Researcher: The target is hydroxymyristoyl-ACP dehydratase from Nitrospirota.

Target sequence: MNTIRREIAACMTDLTESNHVLTSHFTFPDDFVGFQGHFPARKILPGVCQIQCVRFMLERWSTRTVALKEIVGAKYFAPIVPSEQVTCTCKEVRDTSEIFVLKAVLTKGEQKISEIKLKVRFVENNAEQ

Starting minibinder: MKRVKKIIKLIIDFIEENKIYDIKSIKMLLKASFYDPEEQKELKKLISVLNKLYRQKNENFIFKFILYLEKILNE

The predicted pose of the binder on its target:
């Protein structure tokens, strides 16, 4: 069972691809698993959940499993709070079985929230997609 | 703190699901998840423990680190 994957999938909308850039939107409800244990006025999405969002975008777009090889970088500039729609843009995405590095940027309007750089590889699987 | 424990649970699940075994990625995951100023003391403790386990040259230091994290969850 993968509760975090299911909850993130429910938060993701409008996945699109153009010129090797993936874009999707996320809105996290007040009861999202990543906010548990917080005071109501301080619900802030942890970075581990943001990295999971990038991974799910890649898996949903490619219909393949993503093997995460390295978390190359993660920078945070602003918090993500419940009910706000954020946009995640993954650049330098490659449709390949070889290892590659992508850069994901999360934004709210023009405000940069975070930058995540991952080294990944797509793997073939037989799982239903 | 209840928030710290919830984040630690998410980190354990992430490490085990993605089979992350390099110390640099673990440090990045910890830093990414504990960026609130009130969480910086806990972050420093976690990184210190991770570094100590790594310096012991134990091939299963990630396993020992996960056991340490699980101990925190049971407090």

Modeller: All structures and binding effects here are computed predictions that still need testing by experiment.

Researcher: The first mutant combines K6Y and L10N in the binder's first helix, where K6 rests against target Q36 and L10 against target V48. How does it fare?

Modeller: It ranks worse than the starting design, which remains the reference. Y6 lies on target V33 and G34 and hydrogen-bonds to E7, while N10 touches target I4 and V48 and bonds to Q52. Binder R3 and S33 each lose a hydrogen bond to the target backbone, which may outweigh those gains.

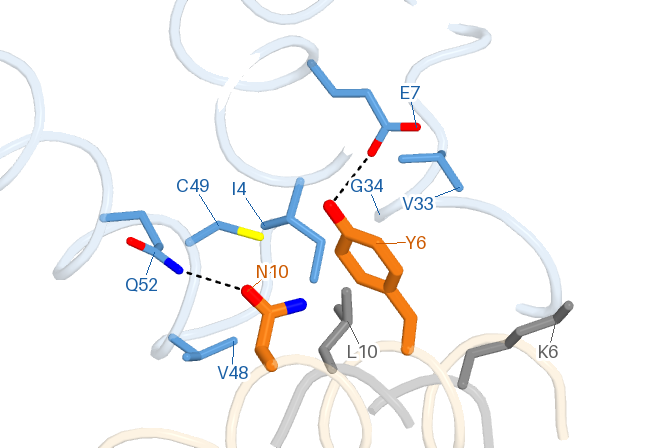
K6Y and L10N near target E7, V33, V48 and Q52, with old side chains gray, new ones orange and target residues blue. These views use one predicted model apiece and draw its polar contacts as dashes; the text follows the consensus of the predictions, so the two can differ.

Researcher: What about L10N alone, replacing that leucine against target V48?

Modeller: It scores far below the reference, and no reliable binding pose emerges. In this background, a small polar amide probably cannot make up for leucine's hydrophobic contact.

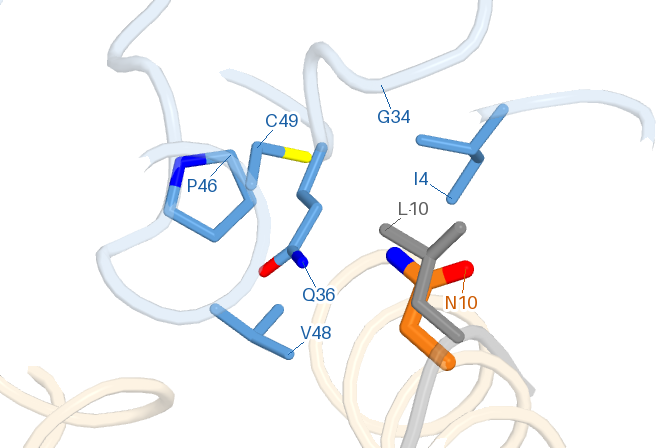
L10N among target I4, P46, V48 and C49.

Researcher: Binder R3 hydrogen-bonds to target H38 and the backbones of G37 and I44. What does R3W do?

Modeller: The predicted effect is negative. Tryptophan leans on target H38 and F39 but makes none of those bonds, suggesting that this loop prefers arginine's hydrogen-bond donors to aromatic bulk.

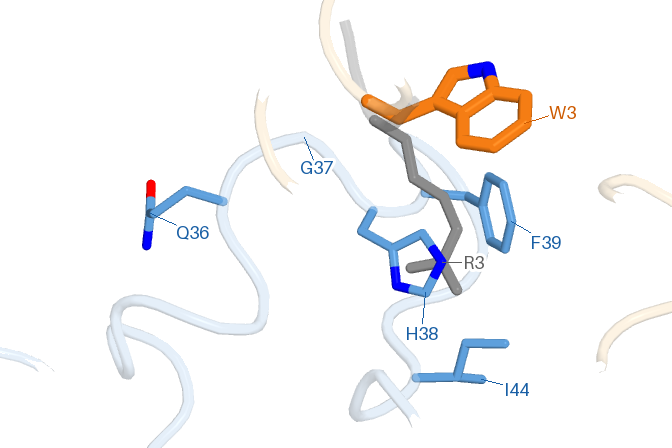
R3W beside target G37, H38, F39 and I44.

Researcher: At the other end of that helix, binder N18 touches target R55 and L68. How does N18T compare?

Modeller: It ranks better and becomes the reference. Threonine keeps both neighbours, while binder F14 gains contact with target I71, binder I20 reaches target K69, and binder E17 bonds to target Q52. The benefit may come from how the surrounding segment settles.

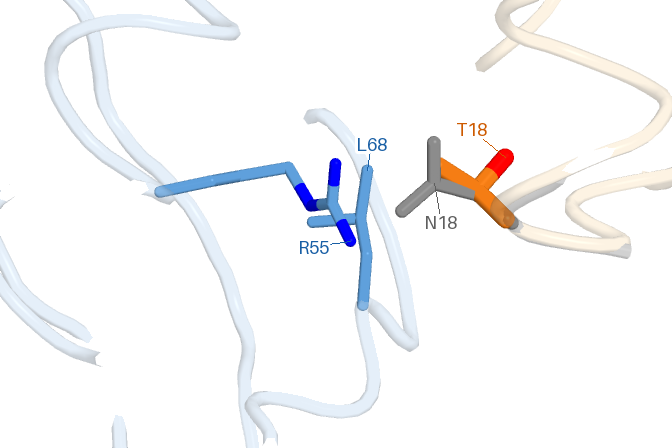
N18T next to target R55 and L68.

Researcher: Binder D36, in a loop, forms a salt bridge with target R42. What happens with D36Y?

Modeller: It scores about level with the reference, so D36 stays. Tyrosine lies against target R42 and I44 and bonds to the R42 backbone, while binder Y35 loses its bond to the target L45 backbone. The new contacts seem to offset the lost ones.

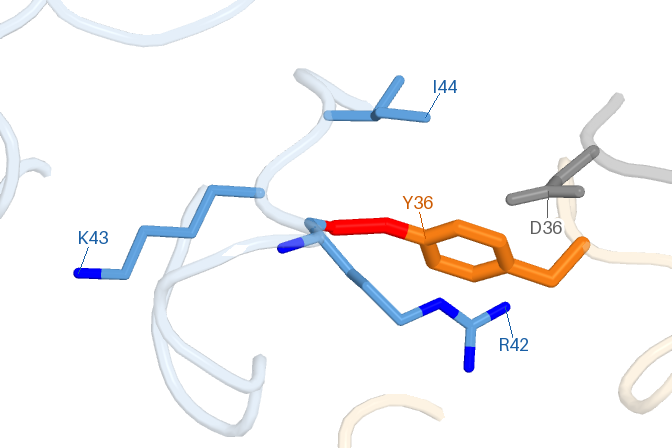
D36Y alongside target R42, K43 and I44.

Researcher: And R3F with A32M? R3 bonds to the target I44 backbone, while A32, in the second helix, touches target G47 and Y76.

Modeller: That mutant is inferior by the score. M32 keeps a backbone bond to target G47 and extends to I51, A74 and I116. F3 touches target G37, H38 and F39 without bonding to I44. Losing arginine is a plausible cost, as with R3W, though methionine's own effect is not isolated.

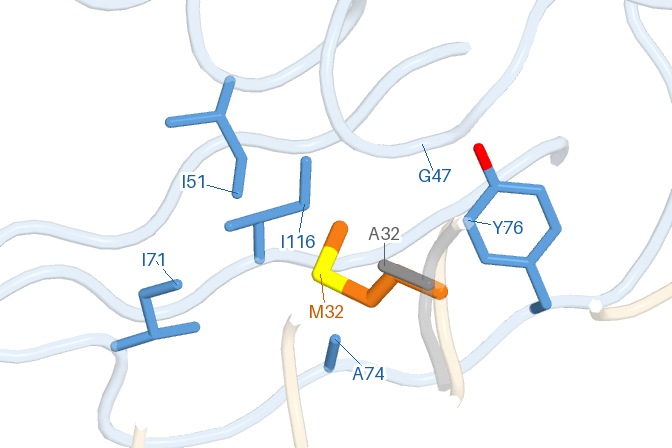
A32M among target G47, I51, A74, Y76 and I116.

Researcher: Consider L10F, F14Y and S33V. L10 touches target V48, F14 sits among target V48, I51, Q52, L68 and I71, and S33 only grazes target P46 to V48.

Modeller: It ranks far worse, with no dependable placement on the target. All three changes add bulk around target V48, so crowding is possible, but there are no contacts to confirm it.

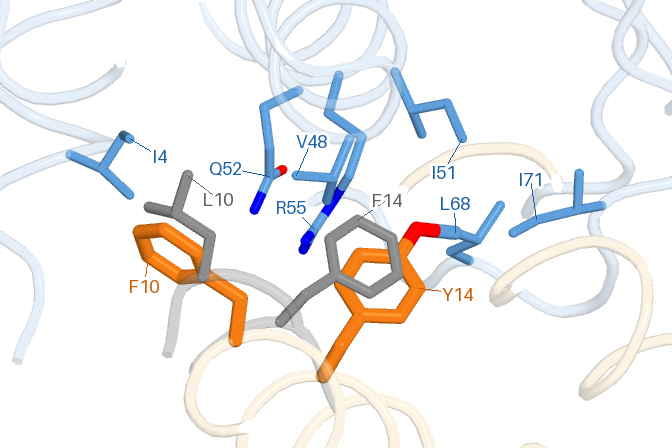
F14Y and L10F near target V48, I51, Q52 and L68.

Researcher: How about K6S and A32I? K6 contacts target Q36, and A32 still lies against target G47 and Y76.

Modeller: This mutant is predicted to bind more tightly, and both changes enter the reference. S6 hydrogen-bonds to the target Q36 backbone. I32 retains the backbone bond to target G47 and reaches A74. The added bond, fuller hydrophobic packing or both could be responsible.

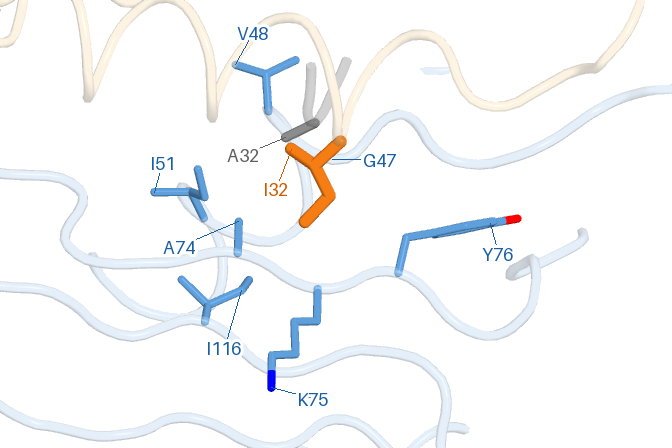
A32I beside target G47, I51, A74 and Y76.

Researcher: Next come S6Y, F14L and I20L. S6 has that bond to target Q36, F14 spans the target patch from V48 to I71, and loop residue I20 touches target L68 and K69.

Modeller: The mutant scores above the reference and replaces it. Y6 rests on target Q36 and G37, L14 keeps target V48, I51 and Q52, and L20 keeps target L68. Binder R3 trades its bond to target G37 for one to I44. Leucine may fit the central patch more comfortably, but the three effects cannot be separated.

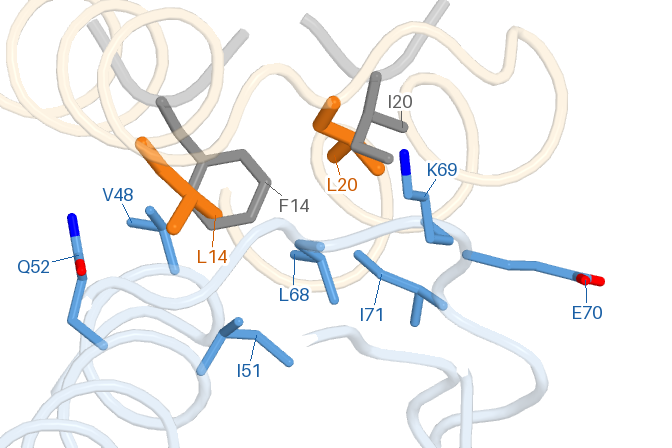
F14L and I20L facing target V48, I51, Q52, L68 and K69.

Researcher: What of Y6W, D22E and S33T? Y6 touches target Q36 and G37, D22 sits near the like-charged target E70, and S33 bonds to the target V48 backbone.

Modeller: The predicted effect is strongly negative. W6 contacts target V33, G34 and Q36 and bonds to the V33 backbone. E22 hardly reaches the target, and T33 keeps serine's bond. Binder I11 loses target V48 and binder I32 loses target Y76, hinting at poorer seating, though the contacts do not clearly explain so large a drop.

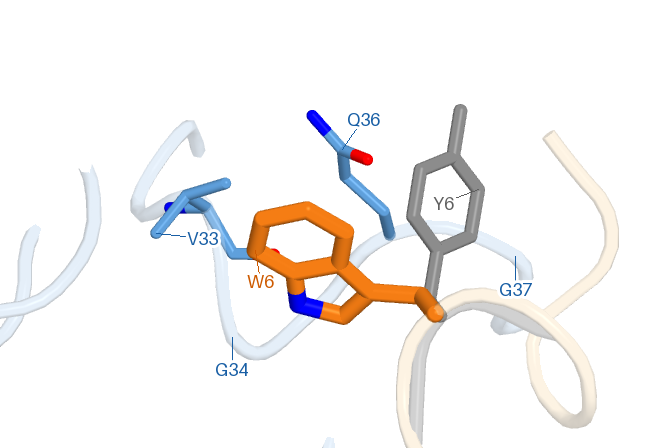
Y6W near target V33, G34, Q36 and G37.

Researcher: Take E17Y, L20E and S33N. E17 forms a salt bridge with target R55, L20 touches target L68, and S33 bonds to target V48.

Modeller: It scores far below the reference despite new bonds: Y17 to target E59 and the V66 backbone, E20 to target K69, and N33 to the target G47 and V48 backbones. These may not repay the lost R55 salt bridge and hydrophobic contacts, since polar groups must shed water to pair up.

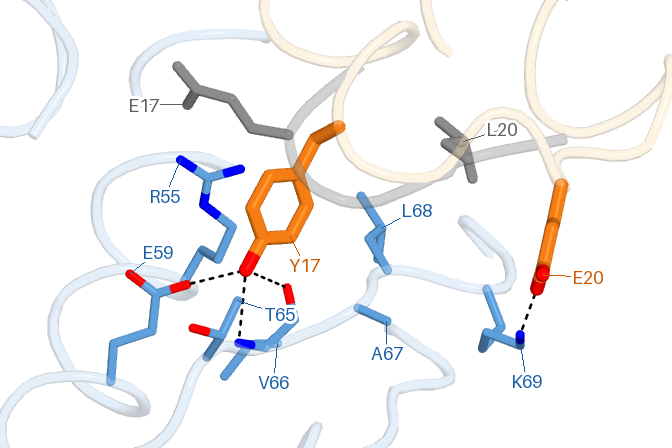
E17Y and L20E by target R55, E59, V66, L68 and K69.

Researcher: And T18W with E38I? T18 touches target R55 and shares a backbone bond with target L68, while E38, in the third helix, has no consistent partner.

Modeller: Binding is predicted to be much weaker. W18 contacts target I51, R55 and L68 but lacks the backbone bond, and I38 touches target R42. Binder I11 and S33 both lose packing against target V48, so the large ring may be displacing the helices.

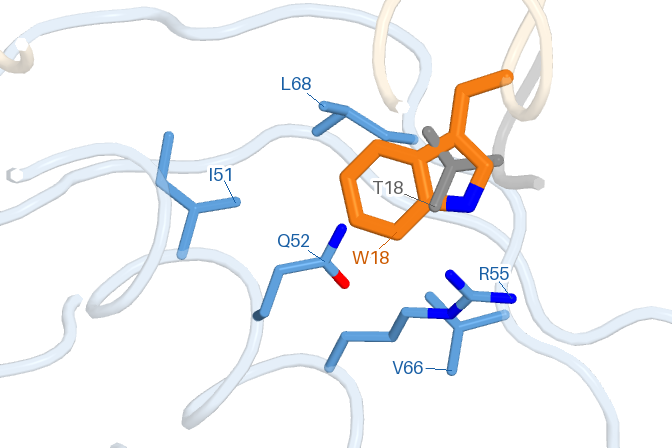
T18W among target I51, R55, V66 and L68.

Researcher: What about T18Q with L29Y? T18 holds target L68 as before, and L29, in the second helix, nestles against target V48 and I71.

Modeller: It ranks far worse. Q18 bonds to the target V66 and L68 backbones, while Y29 touches target I51, L68 and I71 but leaves V48. Binder L14 also loses target I51 and Q52. Tyrosine may disturb the central packing, although glutamine could share the blame.

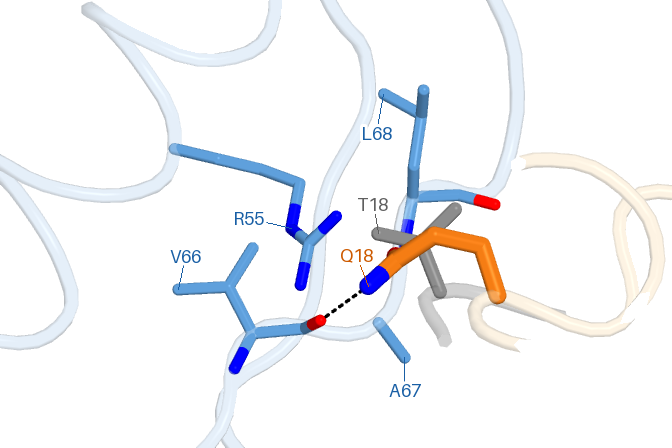
T18Q beside target R55, V66, A67 and L68.

Researcher: How do R3T and L29K fare? R3 now bonds to the target G34 and I44 backbones, and L29 covers target V48 and I71.

Modeller: The mutant is far inferior by the score, and its position on the target is uncertain. Threonine is probably too short to bridge those loop backbones, and lysine would bring a charge into a hydrophobic patch.

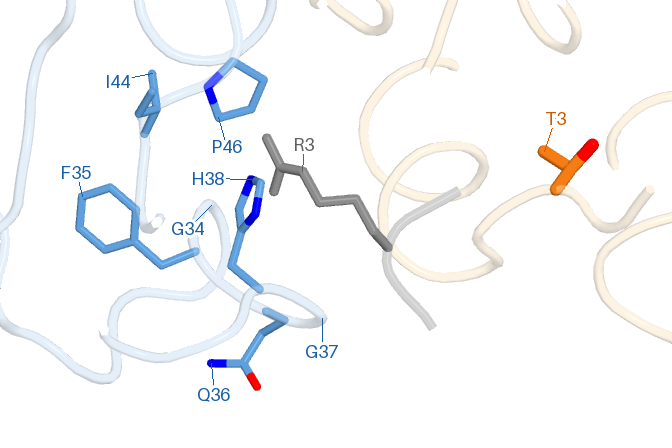
R3T laid onto the earlier design's pose, near target G34, H38 and I44.

Researcher: And L29R alone, at that same contact with target V48 and I71?

Modeller: It falls far below the reference in score, with no trustworthy pose. This single change shows how sensitive binder position 29 is, probably because those nonpolar neighbours offer nothing to stabilize a buried charge.

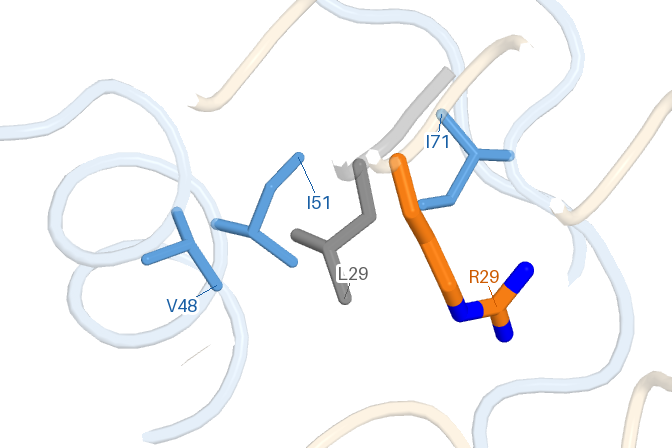
L29R next to target V48, I51 and I71.

Researcher: Suppose L10N is paired with D13Y. L10 now touches target I4, V33 and V48, while D13, one helical turn along, just brushes target Q52.

Modeller: That mutant is superior by the score and becomes the reference. N10 keeps target I4 and V48 and bonds to Q52. Y13 spreads across target N2, I4, R5, R55 and F56 and bonds to R5. L10N alone was strongly unfavourable in the starting design, so context seems to matter. The broad tyrosine contact may compensate for it, but D13Y is not isolated and other positions also differ.

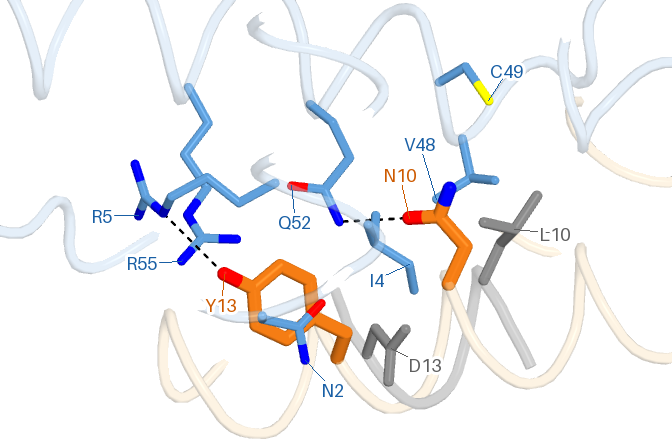
L10N and D13Y among target N2, I4, R5, V48, Q52 and R55.

Researcher: What about T18Q with L29F? T18 contacts target R55, A67 and L68, and L29 still meets target V48 and I71.

Modeller: It is predicted to bind much more weakly. Q18 again bonds to the target V66 and L68 backbones, and F29 touches target L68 and I71. Binder positions 11 and 29 both lose target V48. A ring may fit poorly here even without a hydroxyl, but both aromatic mutants also carry T18Q.

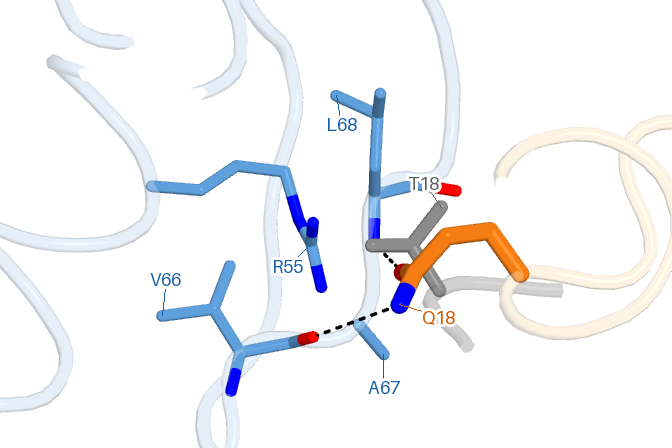
T18Q with target R55, V66, A67 and L68 around it.

Researcher: Which design ranks best overall?

Modeller: The one carrying K6Y, L10N, D13Y, F14L, N18T, I20L and A32I. It ranks far better than the start, and its interface is predicted with confidence.

Final sequence: MKRVKYIIKNIIYLIEETKLYDIKSIKMLLKISFYDPEEQKELKKLISVLNKLYRQKNENFIFKFILYLEKILNE

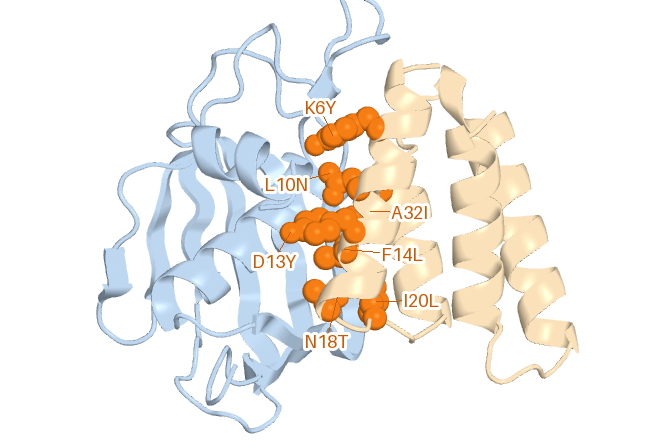
The final complex, with the target pale blue, the binder pale orange and side chains that differ from the start as orange spheres.

Researcher: So what does this target want from a binder?

Modeller: The predictions favor aliphatic side chains over the target patch formed by V48, I51, L68, I71 and A74. Binder I11, L14, L20, M28, L29 and I32 supply them, with the clearest evidence for leucine at 29.

Around that core, they favor hydrogen bonds to the target backbone, from a long arginine at binder position 3 and compact residues at 18, 25 and 33. Binder E17 and D36 pair with target R55 and R42, although tyrosine does about as well at 36. Tyrosines at binder positions 6 and 13 cover the flanks, and asparagine at 10 is favored only in combination with other changes.

They disfavor a positive charge at binder position 29 and the loss of R3. Mutants with rings at 29, larger residues at 18 or replacements for S33 also rank far worse, though always with other changes present. Extra polar bonds seldom seem to repay disturbed packing around target V48.